# Substitutions in a minibinder against a bAvd-like domain-containing protein

The surface that this binder covered on its target, a bAvd-like domain-containing protein from candidate-phyla bacteria, took in the N-terminal loop, the start of the helix that follows it, and a tryptophan-bearing helix near the C-terminus. The binder was a 68-residue minibinder that faced this surface with the first and third of its three helices.

Target sequence: MAQYNLLPIFQRAYQLALETHRAVHQFPREHKYALGAKLKEIVAQLLDLIVEANSRTRKSEVLEETRVVLERFRIHLRLASDLKILGLKRFEAFNRSVEEISKQLAGWLEWSKKAEHAPADV

Starting binder sequence: ETLFETFRRSALLTIEEFRKRGNVEGERQVRKQLRIAEEAKAAGDDDLDDVSVKAFLRMMEIMERFGL

Co-folded model of the target and the binder:
């Protein structure tokens, strides 16, 4: 088990969480405690799942769930942009961070599946 | 911040942690991965993101093997 705070994916996801909290802080009141709260909840779940995946020997099931959680974040982020709560520059910056995390998840999932399904000599 | 820069920062932190623990081989292995990625960047590799993700995965394997 690697130390999760050294993992590149954790560091990127933690920065995403910080930026999410900063953005939601600026949401109008009618959205802060609904859509804003949802965004914060999803990004917290993302962090929890990355920590869980790191602690497990067989990671692929948790990593698949992590990818689903990341897609849920994309959907709610787009909703915030479509409602004009999140400005275009900020939305694009969030999308780039999500894309970078997604690339790391895809690689980690592929790596984990290969390790879990490696042929046994016996 | 690019995937390469994220990897580089994490690799430097990992190198320092191995050094603090006196784990010479773990440190050497991560430095090797960092050098490979830096060389790919300097060469203008079109797939630098893919190189960076592979470097992340190799570093995680090194961390597990050497007890980090």
């Amino acid at each position: 088990m690697a130390q999760y705070n050294l993992l590149p994916i954790f560091q990127r996801a933690y920065q995403l969480a910080l930026e999410t909290h900063r953005a939601v802080h600026q949401f109008p009141r009618e959205h802060k405690y609904a859509l804003g709260a949802k965004l914060k909840e999803i990004v917290a779940q993302l962090l929890d799942l990355i920590v869980e995946a790191n602690s497990r020997t067989r990671k692929s099931e948790v990593l698949e769930e992590t990818r689903v959680v990341l897609e849920r974040f994309r959907i709610h982020l787009r909703l915030a942009s479509d409602l004009k709560i999140l400005g275009l520059k900020r939305f694009e910056a969030f999308n780039r961070s999500v894309e970078e995390i997604s690339k790391q998840l895809a690689g980690w999932l592929e790596w984990s599946k290969k390790a879990e399904h490696a042929p046994a000599d016996v | 911040e690019t995937l390469f820069e994220t990897f580089r920062r994490s690799a430097l932190l990992t190198i320092e942690e191995f050094r603090k623990r006196g784990n010479v081989e773990g440190e050497r292995q991560v430095r090797k991965q960092l050098r490979i990625a830096e060389e790919a960047k300097a060469a203008g590799d079109d797939d630098l993101d893919d190189v960076s993700v592979k470097a992340f995965l190799r570093m995680m394997e090194i961390m597990e093997r050497f007890g980090l």

Every structure and every effect on binding described here came from computation, and none was measured in an experiment. Each variant was built on the best design so far, called the baseline, and compared with it.

## Around target P8, Q11 and W111

The binder carrying R9->Q in helix 1 and M59->Q in helix 3 roughly matched the baseline in predicted binding. Binder R9 had hydrogen-bonded to target Q11, while Q9 found no lasting partner. Binder M59 had rested on target P8, while Q59 only grazed target L6 and P8. Elsewhere, binder D49 gained packing against target K103, and binder L57 lost it against target W108. The lost contacts may have been minor or compensated. Neither substitution was kept.

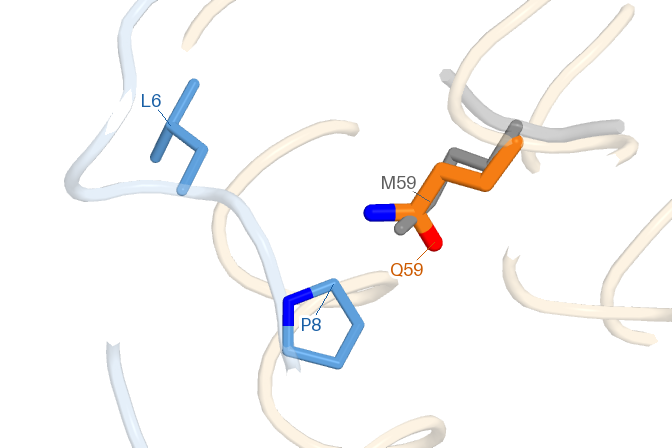
Binder M59->Q beside target L6 and P8, with the old side chain in gray, the new one in orange and target residues in blue. Each close-up shows one of several predicted models, with close polar atoms joined by dashes; the text goes by what most predictions agree on, which may be fewer bonds.

Per the model, binding after K32->R in helix 2 and E61->D in helix 3 moved upward, and both entered the baseline. Binder position 32 had no stable contact with the target in either form, and position 61 lay against target W111 before and after. Each substitution preserved charge, with aspartate holding its carboxylate closer to the backbone. The contacts did not explain the gain or show which substitution supplied it.

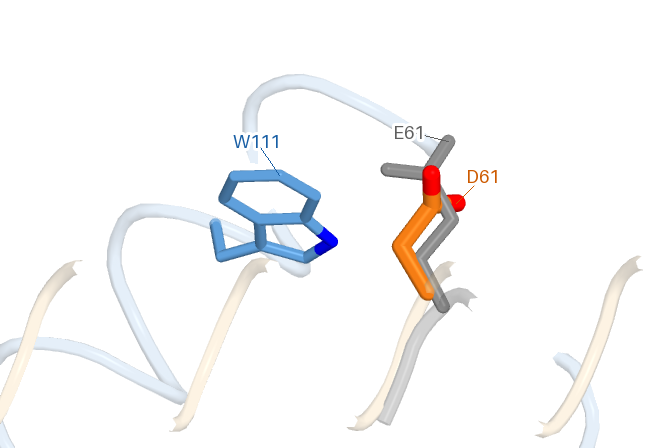
Binder E61->D beside target W111.

Against the target, the form with F7->I in helix 1 and F56->V in helix 3 was predicted to perform worse than the baseline. The ring of binder F56 had spanned target P8, I9 and Q104, whereas valine reached only P8. Binder position 7 lost its light touch on target P8, and binder L3 came away from target K103. Reduced nonpolar coverage was a plausible cause, and the pair was dropped.

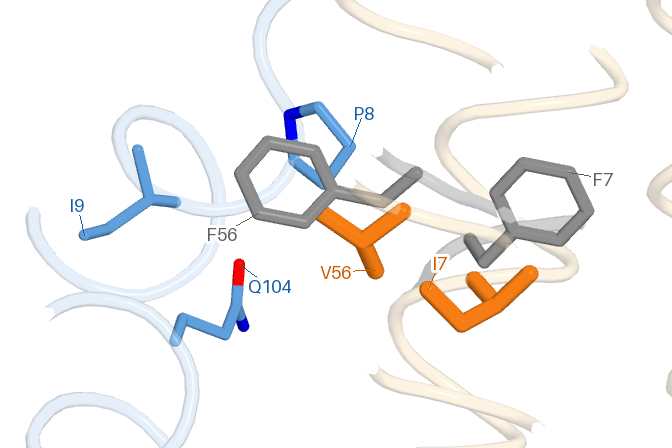
Binder F56->V and F7->I with target P8, I9 and Q104.

The model indicated that L13->Q in helix 1 with V51->I in helix 3 strengthened the interface. Binder L13 had merely brushed target L6 and Q11, but the glutamine amide formed a hydrogen bond to target Q11, something leucine's side chain cannot do. Binder position 51 had no persistent target contact either way. The new bond was the likelier explanation, although it was not tested alone. Both substitutions were carried forward.

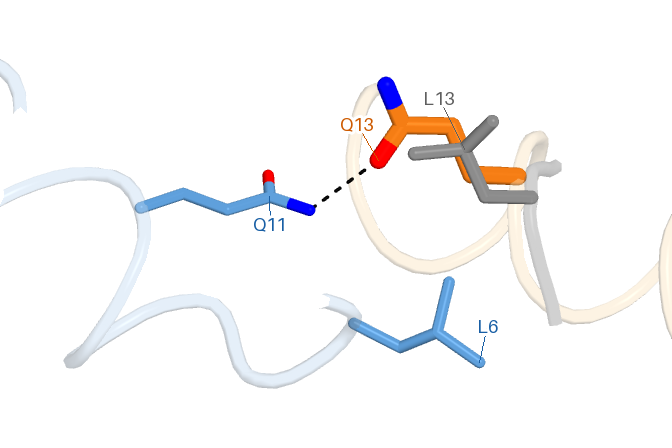
Binder L13->Q beside target L6 and Q11.

## The binder's N-terminus and helix 1

The variant with T2->N and F7->K was predicted to engage the target far less strongly than the baseline did, and was discarded. Binder T2, in the opening loop, had sat loosely by target R12 and E100, and binder F7 by target P8. The model could not place this variant reliably, so its new contacts were unknown. Such faint starting contacts hardly explained the loss; perhaps F7 supported the binder's own fold in a way that a charged lysine could not.

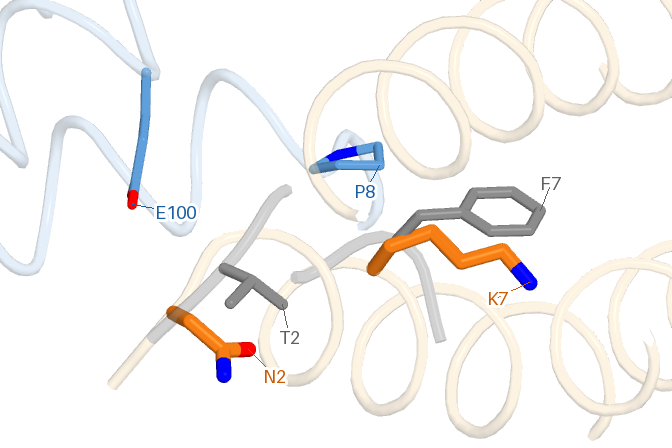
Binder T2->N and F7->K with target P8 and E100.

The binder carrying R9->L and S10->M fell far short of the baseline in modelled binding and was not kept. Binder R9 by then only skimmed target Q11, but binder S10 hydrogen-bonded to the backbone of target L6 and sat against target P8. No trustworthy arrangement emerged for the variant. Serine fits where two chains approach closely, and the longer methionine, lacking a hydroxyl, may have both removed the bond and crowded the site.

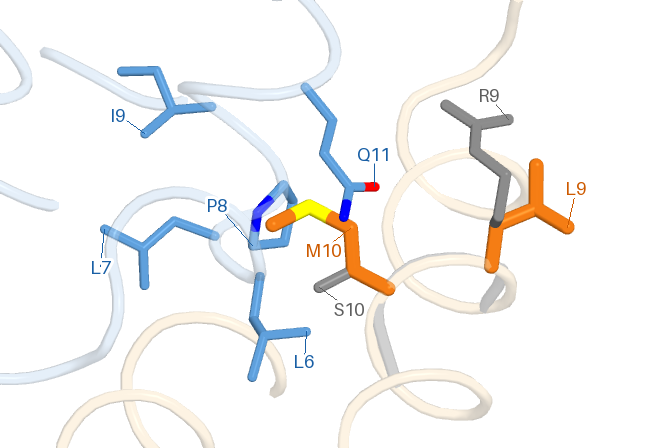
Binder S10->M and R9->L, laid onto the earlier design's pose, with target L6, L7, P8, I9 and Q11.

Computed binding after Q13->L, together with V30->I in helix 2, moved sharply downward. The hydrogen bond to target Q11 gave way to glancing contact with target L6 and Q11, and binder F56 lost its packing against target I9. Binder position 30 had no regular target partner in either form. This reversal reinforced the inference that glutamine mattered at binder position 13, though an effect of I30 on the fold could not be excluded. The baseline stood.

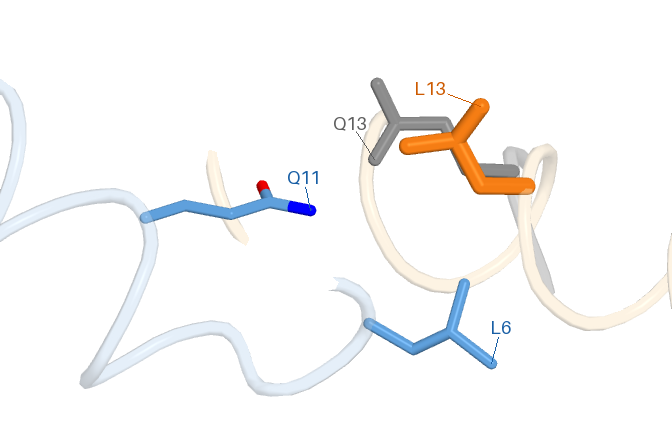
Binder Q13->L beside target L6 and Q11.

## Helix 3 and the target's nonpolar patches

The form with F56->Y and L68->T was predicted to perform far worse than the baseline and was set aside. Binder F56 had lain against target P8 and I9. Binder L68, at the C-terminal tip, had touched target L6 and shared a backbone hydrogen bond with target Q3. The variant's position on the target was uncertain. Tyrosine may have pushed a hydroxyl into a nonpolar site, or threonine may have covered target L6 less well.

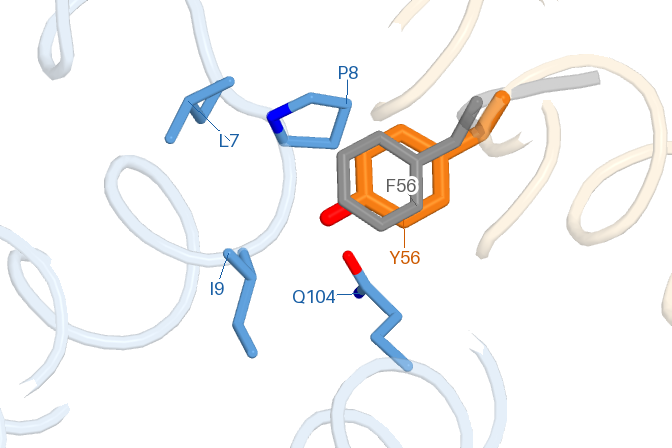
Binder F56->Y with target L7, P8, I9 and Q104.

According to the model, L57->F alone greatly weakened the interface. Binder L57 had nestled against target G107, W108 and W111, where glycine's missing side chain leaves a recess beside the tryptophans. With phenylalanine, no dependable complex was found. This single substitution tied the loss to position 57, probably because the rigid ring did not fit the space that leucine filled. Leucine stayed.

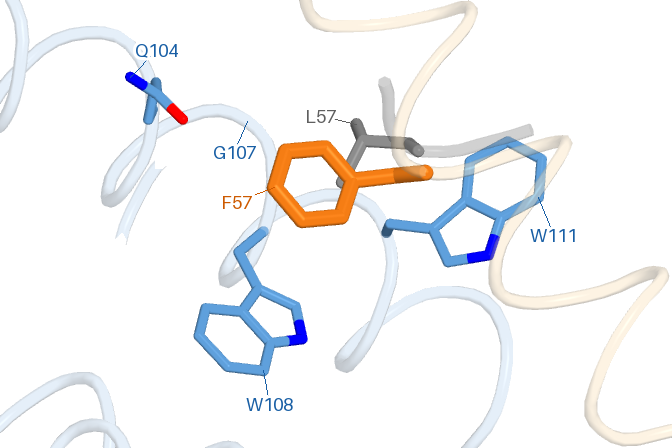
Binder L57->F with target Q104, G107, W108 and W111.

## Along the target's N-terminal segment

The variant with T6->Y and Q13->N, both in helix 1, was expected to engage the target much less strongly than the baseline and was rejected. Binder T6 had packed against target P8 and hydrogen-bonded to target R12, while binder Q13 had bonded to target Q11. The variant could not be positioned with confidence. Tyrosine may have been too bulky for threonine's place, and asparagine, a methylene shorter than glutamine, may have fallen short of its partner.

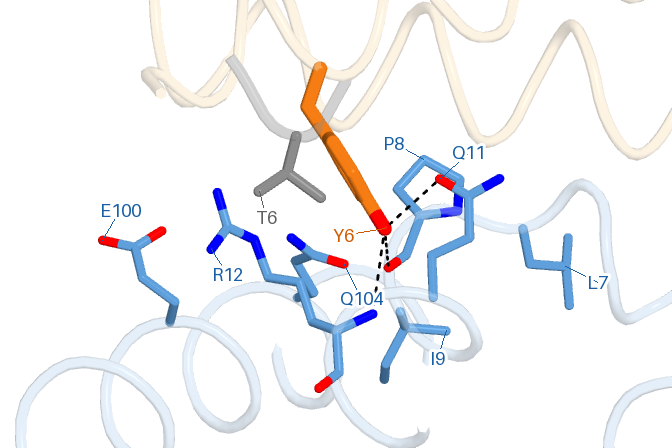
Binder T6->Y with nearby target residues, including P8, Q11 and R12.

The binder carrying S10->D and F56->Y greatly underperformed the baseline in predicted binding, and neither change was retained. Binder S10 and F56 had met target P8 from different helices, with serine also bonding to the backbone of target L6; the variant's contacts could not be established. A charged aspartate is costly to bury and normally cannot donate a hydrogen bond as serine does. Tyrosine at binder position 56 had now accompanied two large losses, but neither isolated it.

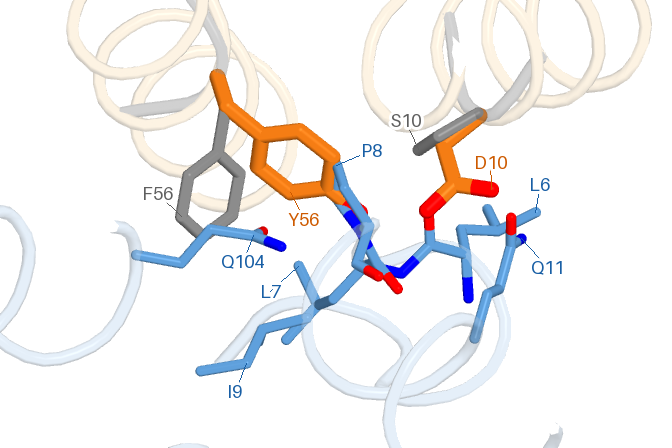
Binder F56->Y and S10->D, laid onto the earlier design's pose, with target residues including L6, P8 and I9.

In the model, binding after E64->M and L68->Q dropped steeply, so the baseline was unchanged. Binder E64, late in helix 3, had leaned on target M1 and A2, and binder L68 had held target Q3 and L6. The model settled on no reliable placement. Glutamine can make the same backbone bond as leucine, so any harm at position 68 may have begun with poorer side-chain packing. That would also fit the earlier threonine variant, although both included another substitution.

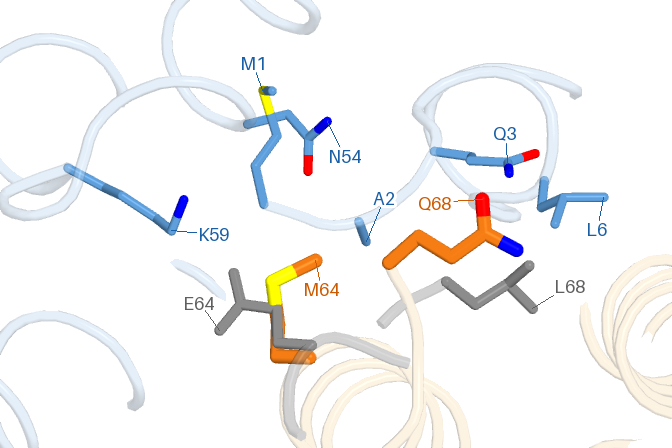
Binder E64->M and L68->Q, laid onto the earlier design's pose, with target residues including M1, A2, Q3 and L6.

Against the target, the form with E1->D and T6->F was computed to perform far worse than the baseline and was abandoned. Binder E1 had made only fleeting contact with target R12 and E100, whereas binder T6 had engaged target P8 and R12 directly. The new geometry was unresolved. Both aromatic replacements of T6 had come with large losses, suggesting limited room there, though neither was tested separately.

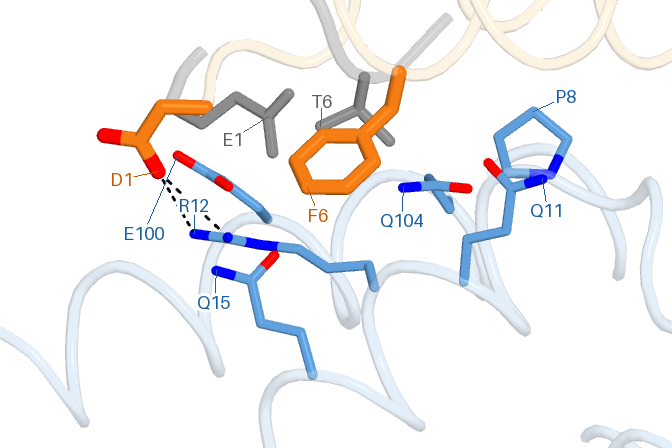
Binder T6->F and E1->D with target residues including P8, R12 and E100.

## A binder loop and the target's C-terminal helix

The model suggested that N23->S left the interface about as strong as before. Binder position 23 lay in the loop between helices 1 and 2, and neither residue made sustained contact with the target. A neutral result was reasonable for an exchange of small polar residues outside the interface. The baseline kept asparagine.

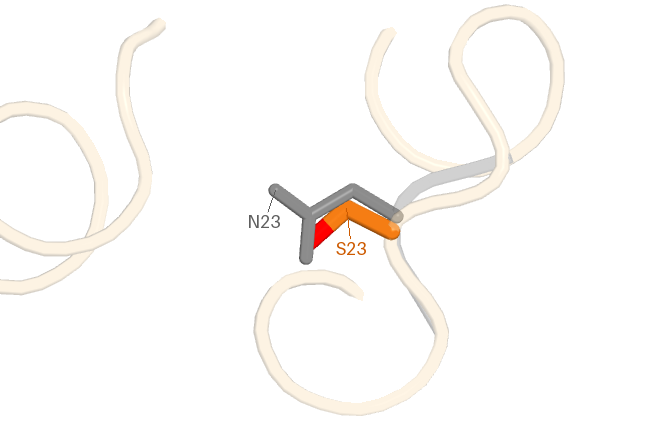
Binder N23->S, with no target residue close enough to be drawn.

The variant with F7->L and L57->M was predicted to engage the target less strongly than the baseline did and was not adopted. Methionine still reached target G107, W108 and W111, but binder position 7 no longer grazed target P8. Packing also disappeared between binder V53 and target Q104, binder F56 and target I9, and binder M63 and target L7. Those scattered losses suggested that one or both substitutions had shifted the seating of helix 3.

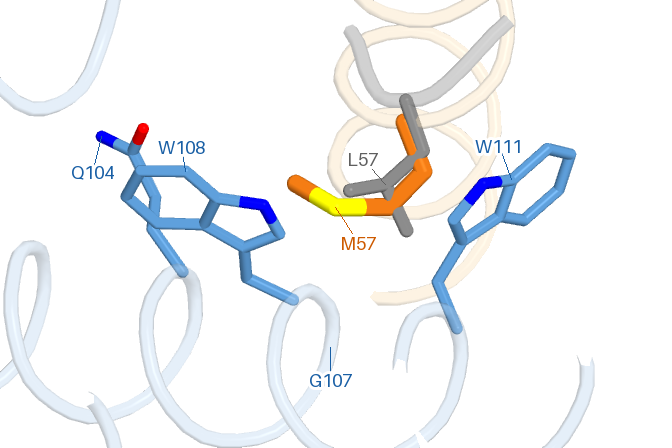
Binder L57->M with target Q104, G107, W108 and W111.

The binder carrying L3->I, at the start of helix 1, outperformed the baseline in predicted binding and replaced it. Leucine had packed against target E100, K103 and Q104, while isoleucine retained E100 and K103. The gain belonged to this substitution alone, yet the contacts did not explain it. Isoleucine branches nearer the backbone and may have fitted better against the hydrocarbon stems of those charged side chains.

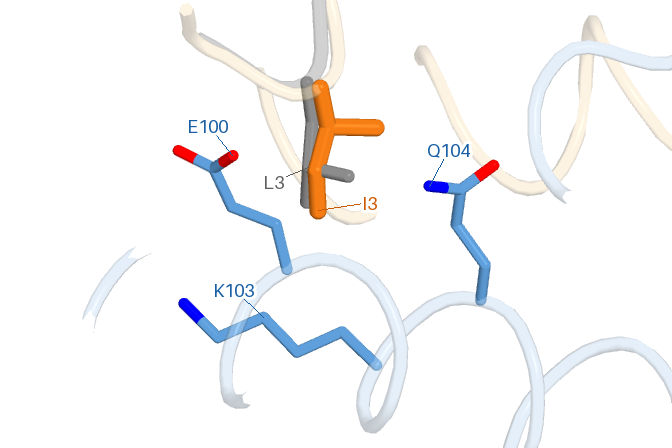
Binder L3->I with target E100, K103 and Q104.

## The interface as a whole

That last variant was the best design overall. It combined L3->I, L13->Q, K32->R, V51->I and E61->D, had a confidently modelled interface, and was predicted to bind far better than the starting design.

Final binder sequence: ETIFETFRRSALQTIEEFRKRGNVEGERQVRRQLRIAEEAKAAGDDDLDDISVKAFLRMMDIMERFGL

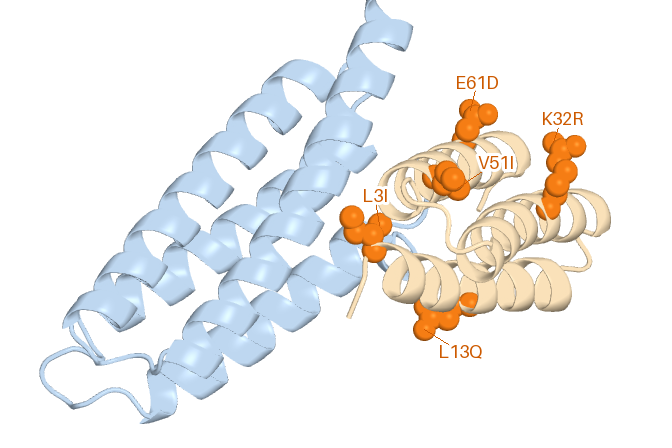
The whole final complex, with the target in pale blue, the binder in pale orange and side chains that differ from the start as orange spheres.

For this target, the predictions favored small or polar side chains along the middle of binder helix 1: threonine at position 6 against target P8, serine at 10 against the backbone of target L6, and glutamine at 13 reaching target Q11. They favored nonpolar side chains of matching shape around these, with isoleucine at binder position 3 on target E100 and K103, phenylalanine at 56 over target L7, P8 and I9, leucine at 57 beside target G107 and the tryptophans, and leucine at 68 on target L6. Binder D49 formed a salt bridge with target K103, and binder M60 and M63 covered target L7, but these positions were never varied.

The predictions most directly disfavored phenylalanine at binder position 57. On the less certain evidence of paired substitutions, they also argued against aromatic rings at 6, bulk or charge at 10, leucine or asparagine at 13, valine or tyrosine at 56, methionine at 57, polar residues at 68, and replacing binder F7 despite its slight contact with the target.